Mutating a Minibinder Against a Caenorhabditis C-Type Lectin Domain

The target is a C-type lectin domain-containing protein from Caenorhabditis, and the sequence used here may represent just one domain of it.

Target sequence: MIKVFGSINTEDYISYVPEGGETCDQHCFEADYCILTVNNTSKCLELSHVARDNKFVIERGSSGSKVSFKVTLPDNNCPAFTDLNYTLTLSCGEVLSWKQTEFGWEWKQCRDGWKRFDRSDGVTVCMRTFREDIPYATAEANCKEIGAVLTGVASEEECQWIHEELVKCNPTNEYFCFWIDGRRQCPDCDKWTWMDGYTKGDGALNRTTNFYESFGGEDCLSLAWLPSLKPKTINDASCGAVANGYVCGYNLEFSKDILINNMAKS

The starting design is a helical minibinder of 73 residues: GALEELKRVLRYIERYGADMEILDRAIRLARELSRSGFREEAIRAVKELHRKLMGKDAFLAFLIKELIKEARK

All structures and binding effects described here are predicted by computation, and none has been measured in a laboratory.

The binder meets the target mainly through helix 4. From this helix, A58 rests against the target's W179 and A243, F59 against Y175, F176 and C177, and F62 against A224, L226, T233 and N235. The backbones of binder residues K56 and A58 hydrogen-bond to the backbone of target V242. Farther along, K65 forms salt bridges with the target's E218 and D236, while E66 and K69 hydrogen-bond to its N210. Helix 2 brings M20 and L23 against target Y175 and I27 against target L229, and helix 3 reaches target E213 and E218 through K47 and H50.

Each design below is made from, and compared with, the best one so far, called the parent. Mutations are always in the binder.

1. A58M with F62M, applied to the starting design, yields a far looser binder in the prediction. In the parent, the methyl group of A58 sits against the target's W179 and A243, and the ring of F62 covers the surface around target A224 and L226. The mutant has no reliable docked position, so its contacts cannot be read. Methionine may be too long for the first site and too flexible to replace a flat ring at the second, but the two effects cannot be separated. Neither mutation is kept.

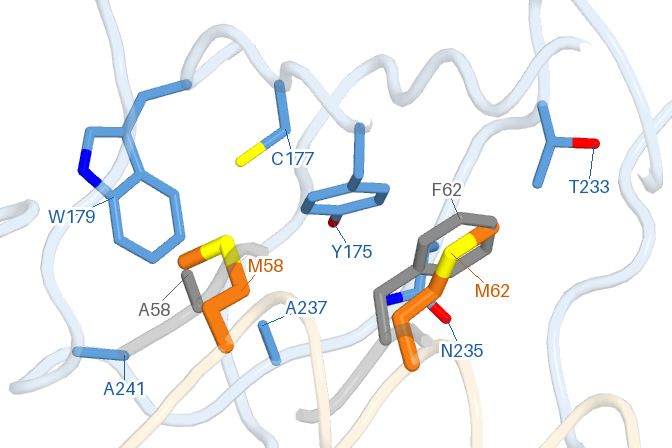
A58M and F62M are shown near target Y175, C177, W179, T233, N235, A237 and A241, with old side chains in gray, new ones in orange and target residues in blue. Dashes in these pictures mark polar contacts in a single prediction; a bond that most other predictions lack is treated as absent in the text.

2. D24S yields a binder that, compared to the parent, is predicted to grip the target about as firmly. D24, on helix 2, only grazes the target's S228, and the smaller, uncharged serine makes no lasting contact. The aspartate appears to contribute little in this parent, which stays in place.

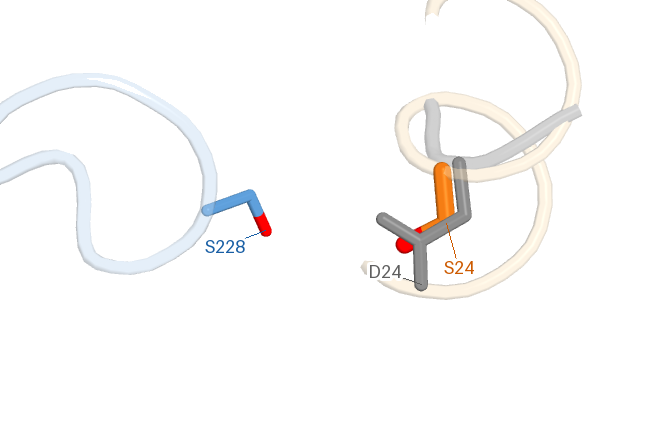
D24S is shown beside target S228.

3. Binding is evaluated for K65L, which is predicted to hurt it badly. K65, on helix 4, makes use of its whole side chain. The hydrocarbon stem lies against the target's F215 and E218, and the charged tip pairs with E218 and D236. The lysine also hydrogen-bonds to target N235 and the backbone of D236. Leucine offers neither charge nor a side-chain hydrogen-bond donor, and the model no longer settles on a binding arrangement. The likely cause is that an acidic patch has lost its partner. The mutation is discarded.

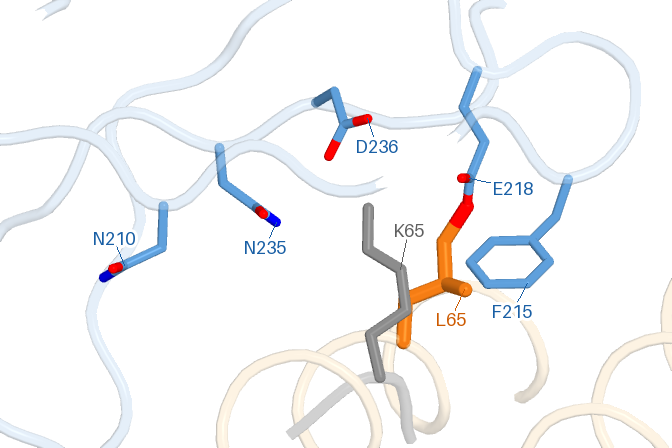
K65L is shown among target N210, F215, E218, N235 and D236.

4. As a result of K56F and A61P, much of the predicted affinity is lost. K56 lies in the loop before helix 4 and bonds to target V242 through its backbone, while A61, within the helix, just brushes target E218. The mutant cannot be placed on the target with confidence. Proline lacks an amide hydrogen and tends to distort a helix, so it could displace the neighboring F62 and K65, although the phenylalanine may share the blame. Both mutations are dropped.

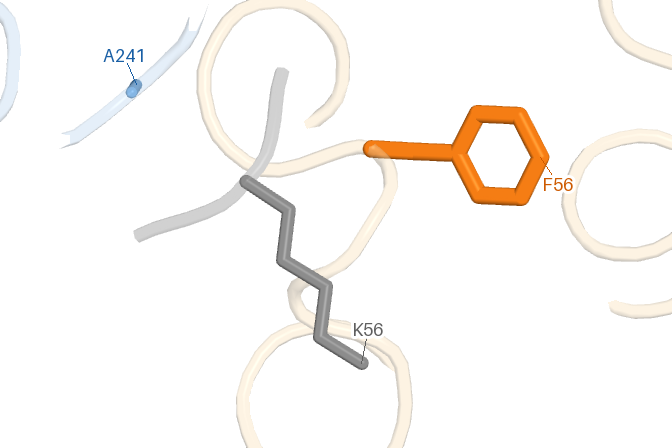
K56F is shown near target A241, with the variant overlaid on the parent's pose.

5. K65M may render the binder far less potent than the parent at binding the target, according to the prediction. Methionine resembles lysine in being long and unbranched, but it cannot form salt bridges with the target's E218 and D236. As with leucine, no dependable complex emerges. Taken together, the two substitutions suggest that hydrophobic packing is not enough here and that the charged, hydrogen-bonding tip is what counts. K65 is retained.

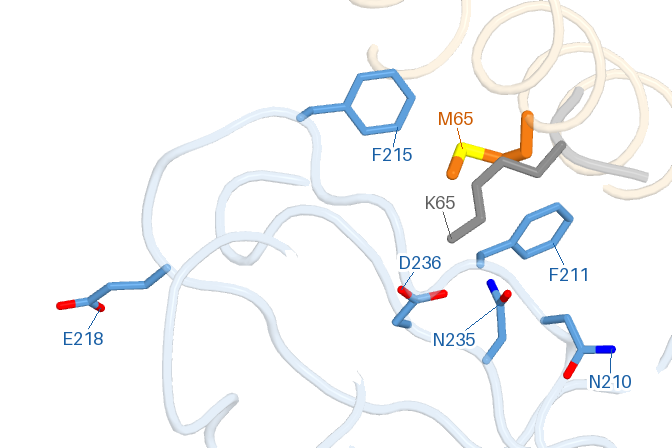
K65M is shown among target N210, F211, F215, E218, N235 and D236.

6. The binder with K56Y is expected to bind less avidly than the parent. The backbone hydrogen bond to target V242 survives, and the tyrosine ring finds no steady partner. Elsewhere, binder M20 even gains a contact with target P227, so the contacts do not explain the decline. The result does suggest that K56F could have contributed to the loss in design 4. The parent is unchanged.

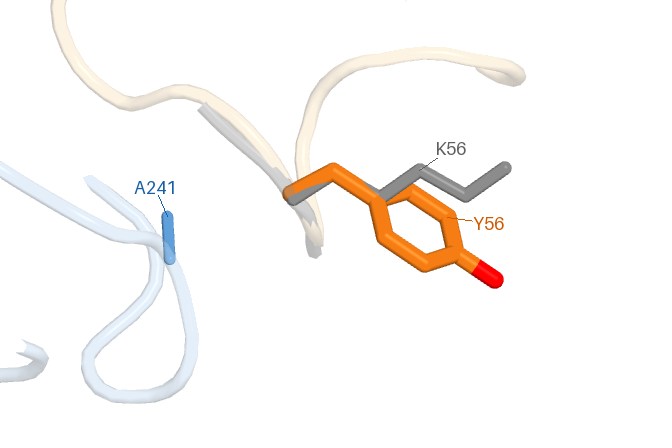
K56Y is shown near target A241.

7. K56T with E70K, applied to the parent, yields a much looser binder in the model. In the parent, K56 makes its backbone bond to target V242, and E70, late in helix 4, leans on target L229. The mutant's placement is too uncertain to show what becomes of either contact. Threonine's branched side chain might disturb the loop, and E70K adds positive charge beside binder K69, which is already close to the target's K230. Either could be responsible, and neither is kept.

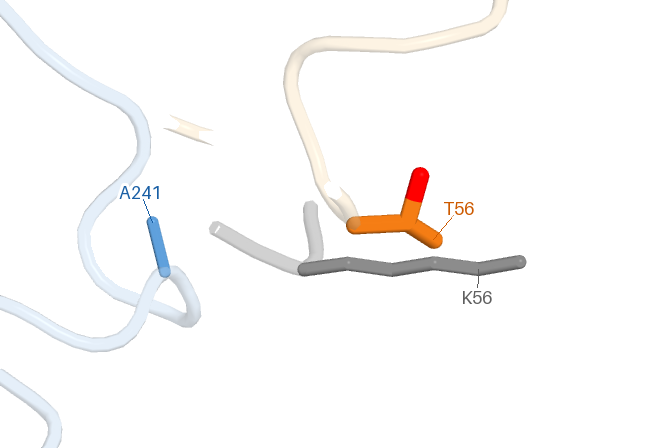
K56T is shown near target A241.

8. F38Y together with A71V yields a binder that is predicted to grip the target more firmly than the parent. Position 38 is in a loop and position 71 in helix 4, and neither holds a steady target contact before or after mutation. The one change at the interface is that binder K69 no longer lies close to the like charge of target K230. A small shift in the binder may relieve this repulsion, but the gain cannot be assigned to either mutation alone. Both are carried forward in the new parent.

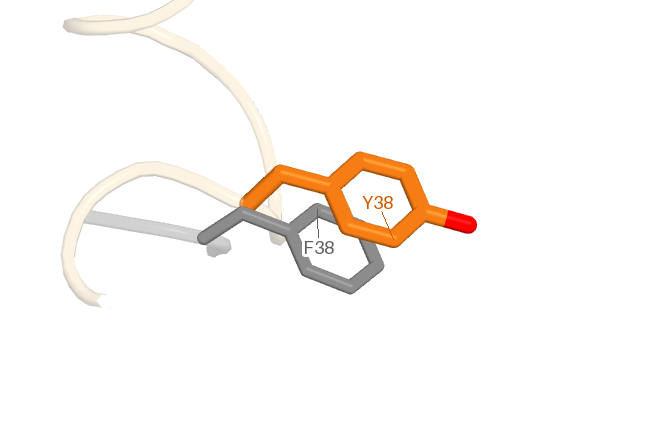
F38Y is shown, with no target residue near enough to be drawn.

9. Binding is evaluated for M54V with F62W, a pair predicted to hurt it. Valine at position 54, on helix 3, still contacts target E218, as methionine does. Tryptophan at 62 keeps the contacts with target A224 and N235, exchanges T233 for L226, and adds a hydrogen bond to N235. Meanwhile, binder K65 loses its packing against target F215. That loss may matter, as may placing a short, branched valine in a helix, but this design does not show which mutation is costly. The pair is set aside.

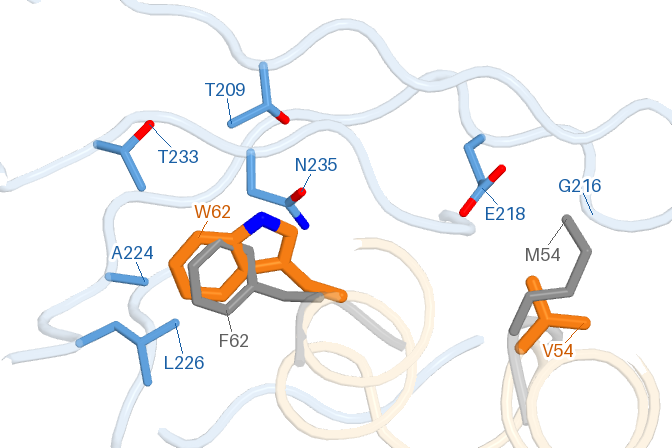
F62W and M54V are shown with target T209, G216, E218, A224, L226, T233 and N235.

10. As a result of I27V, predicted affinity is neither appreciably gained nor lost. I27, on helix 2, lies against the target's L229, and valine, one carbon shorter, no longer touches it consistently. The contact seems dispensable, perhaps because helix 4 also reaches this leucine. The parent keeps its isoleucine.

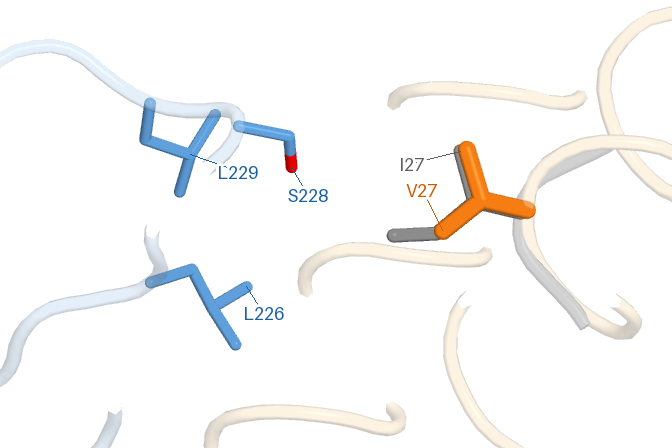
I27V is shown near target L226, S228 and L229.

11. R72V may leave the binder about as potent as the parent, by the computed comparison. R72, at the end of helix 4, forms a salt bridge with target E213 in the starting design, but in the present parent it only skims Y212 and E213. Valine retains a faint contact with Y212, and binder L23 slips off target Y175. The arginine apparently has little to lose in this pose. The mutation is not adopted.

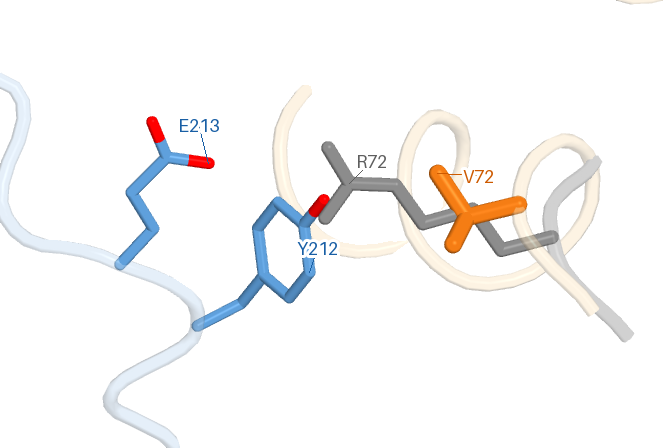
R72V is shown beside target Y212 and E213.

12. The binder with I64M is expected to bind more avidly than the parent. Position 64 lies in helix 4, next to K65, yet neither isoleucine nor methionine makes a sustained contact with the target. The contacts therefore offer no explanation. Methionine generally favors a helix more than isoleucine does, and it may steady this one or pack better within the binder. I64M is carried forward.

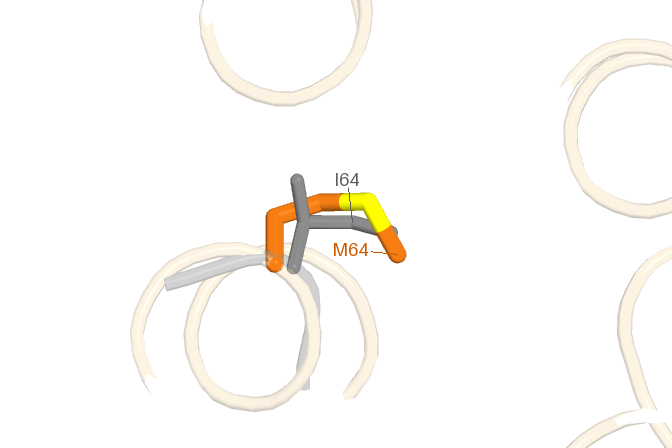
I64M is shown, with no target residue within drawing range.

13. G55Y with I68Q, applied to this parent, yields a far looser predicted binder. G55, in the loop after helix 3, passes lightly over the target's S238, G240 and A241, and I68, on helix 4, rests on target F215. No convincing docked structure is found for the mutant. A tyrosine may not fit where glycine allows a close approach or an unusual turn, and glutamine puts a polar group at a hydrophobic contact. Their separate costs are unknown, and both are discarded.

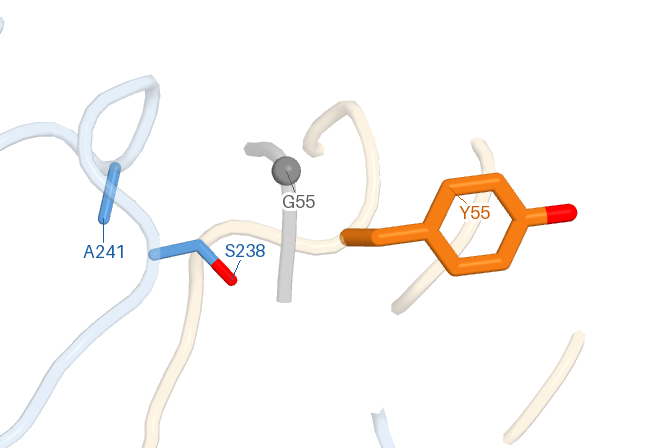
G55Y is shown near target S238 and A241.

14. I27V combined with F62W yields a binder that, compared to the parent, is predicted to grip the target more firmly. V27 this time stays in contact with target L229. W62 keeps target A224, L226 and N235, gives up T233, and extends its larger ring to W225 and L229. On and around helix 2, binder A18 now meets target Y175, M20 meets L226, and R31 hydrogen-bonds to the backbone of S228, although binder I68 leaves target F215. Since I27V alone makes little difference in design 10, it is tempting to credit the tryptophan. However, F62W also appears in the weaker design 9 and is never tried alone, and both earlier designs lack I64M. The gain belongs to the pair in this background, and both mutations are carried forward.

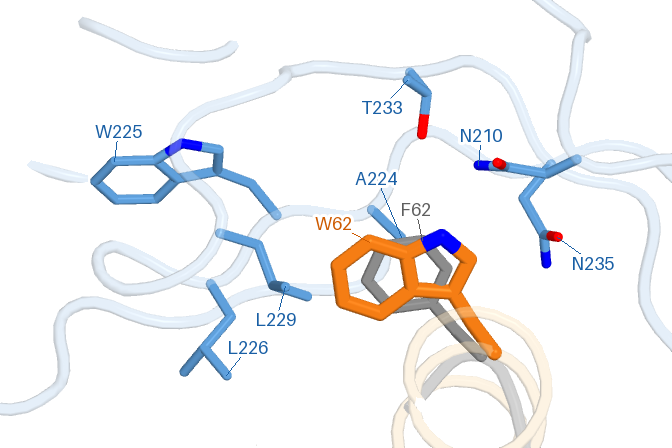
F62W is shown among target N210, A224, W225, L226, L229, T233 and N235.

15. Binding is evaluated for I22V, which is predicted neither to help nor to hurt it noticeably. Position 22, on helix 2, has no persistent target contact with either side chain, and the binder seems to tolerate the loss of a carbon there. The parent stands.

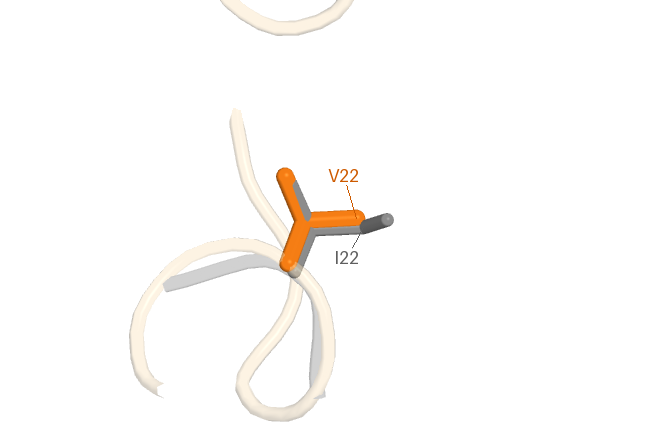
I22V is shown, with no target residue close enough to appear.

16. As a result of A58V and R72N, a large part of the predicted affinity is lost. V58 preserves the backbone bond to target V242 and the packing on W179 and A243, and it also presses against C177, A237, A241 and V242. In this parent, R72 packs against and hydrogen-bonds to target Y212 and forms a salt bridge with E213, all of which asparagine forfeits. Binder K47 loses its salt bridge to E213 as well. New contacts from binder M54 to target F215 and from binder K69 to target T209 evidently do not compensate. The valine's extra contacts may signal crowding, which would agree with design 1. Yet the arginine is more engaged here than in design 11, so its removal may also be costly. Neither mutation is kept.

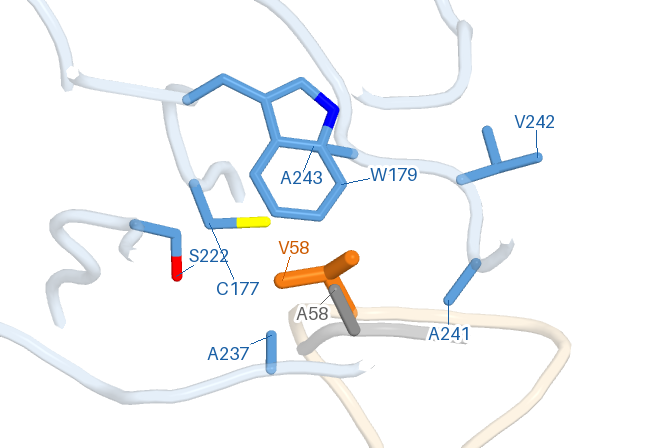
A58V is shown among target C177, W179, S222, A237, A241, V242 and A243.

The best design overall is design 14, which carries I27V, F38Y, F62W, I64M and A71V. It is predicted to bind far better than the starting design, and its interface is modelled with confidence.

Final sequence: GALEELKRVLRYIERYGADMEILDRAVRLARELSRSGYREEAIRAVKELHRKLMGKDAFLAWLMKELIKEVRK

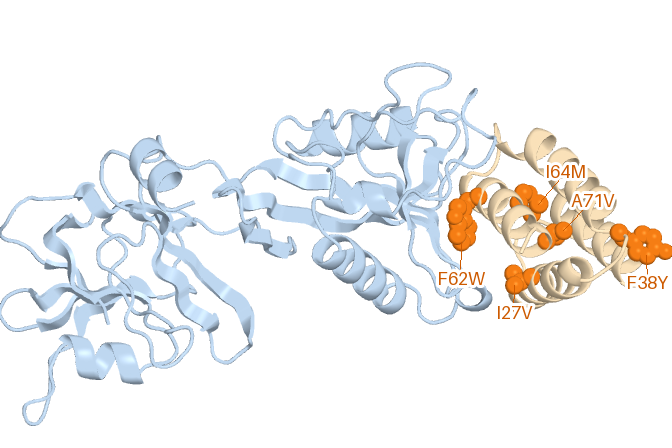
The final complex is shown with the target in pale blue, the binder in pale orange and the side chains that differ from the start as orange spheres.

Against this target, the predictions favor an interface built around binder helix 4. The clearest requirement is at position 65, where lysine pairs with the target's E218 and D236 and uncharged, hydrophobic replacements do poorly. Paired mutations suggest, less directly, a small residue at 58 against target W179 and A243, and a large aromatic at 62 over target A224, L226 and N235, with tryptophan favored when accompanied by V27 and M64. The preceding loop does best with G55 and K56, placing the backbones of 56 and 58 against target V242.

Around this center, the best model sets hydrophobic binder residues M20, L23 and F59 on target Y175 and L226, polar E66 and K69 on target N210, and basic K47 and R72 beside target E213, though most of these are not tested individually. Positions 22, 24 and 27 tolerate the smaller residues tried, and changes at positions with no target contact, such as 64, can still improve predicted binding. The predictions argue against removing the charge at 65 or putting tyrosine at 56. With less certainty, they also disfavor added bulk at 55 or 58, proline within helix 4, and extra positive charge near the target's K230.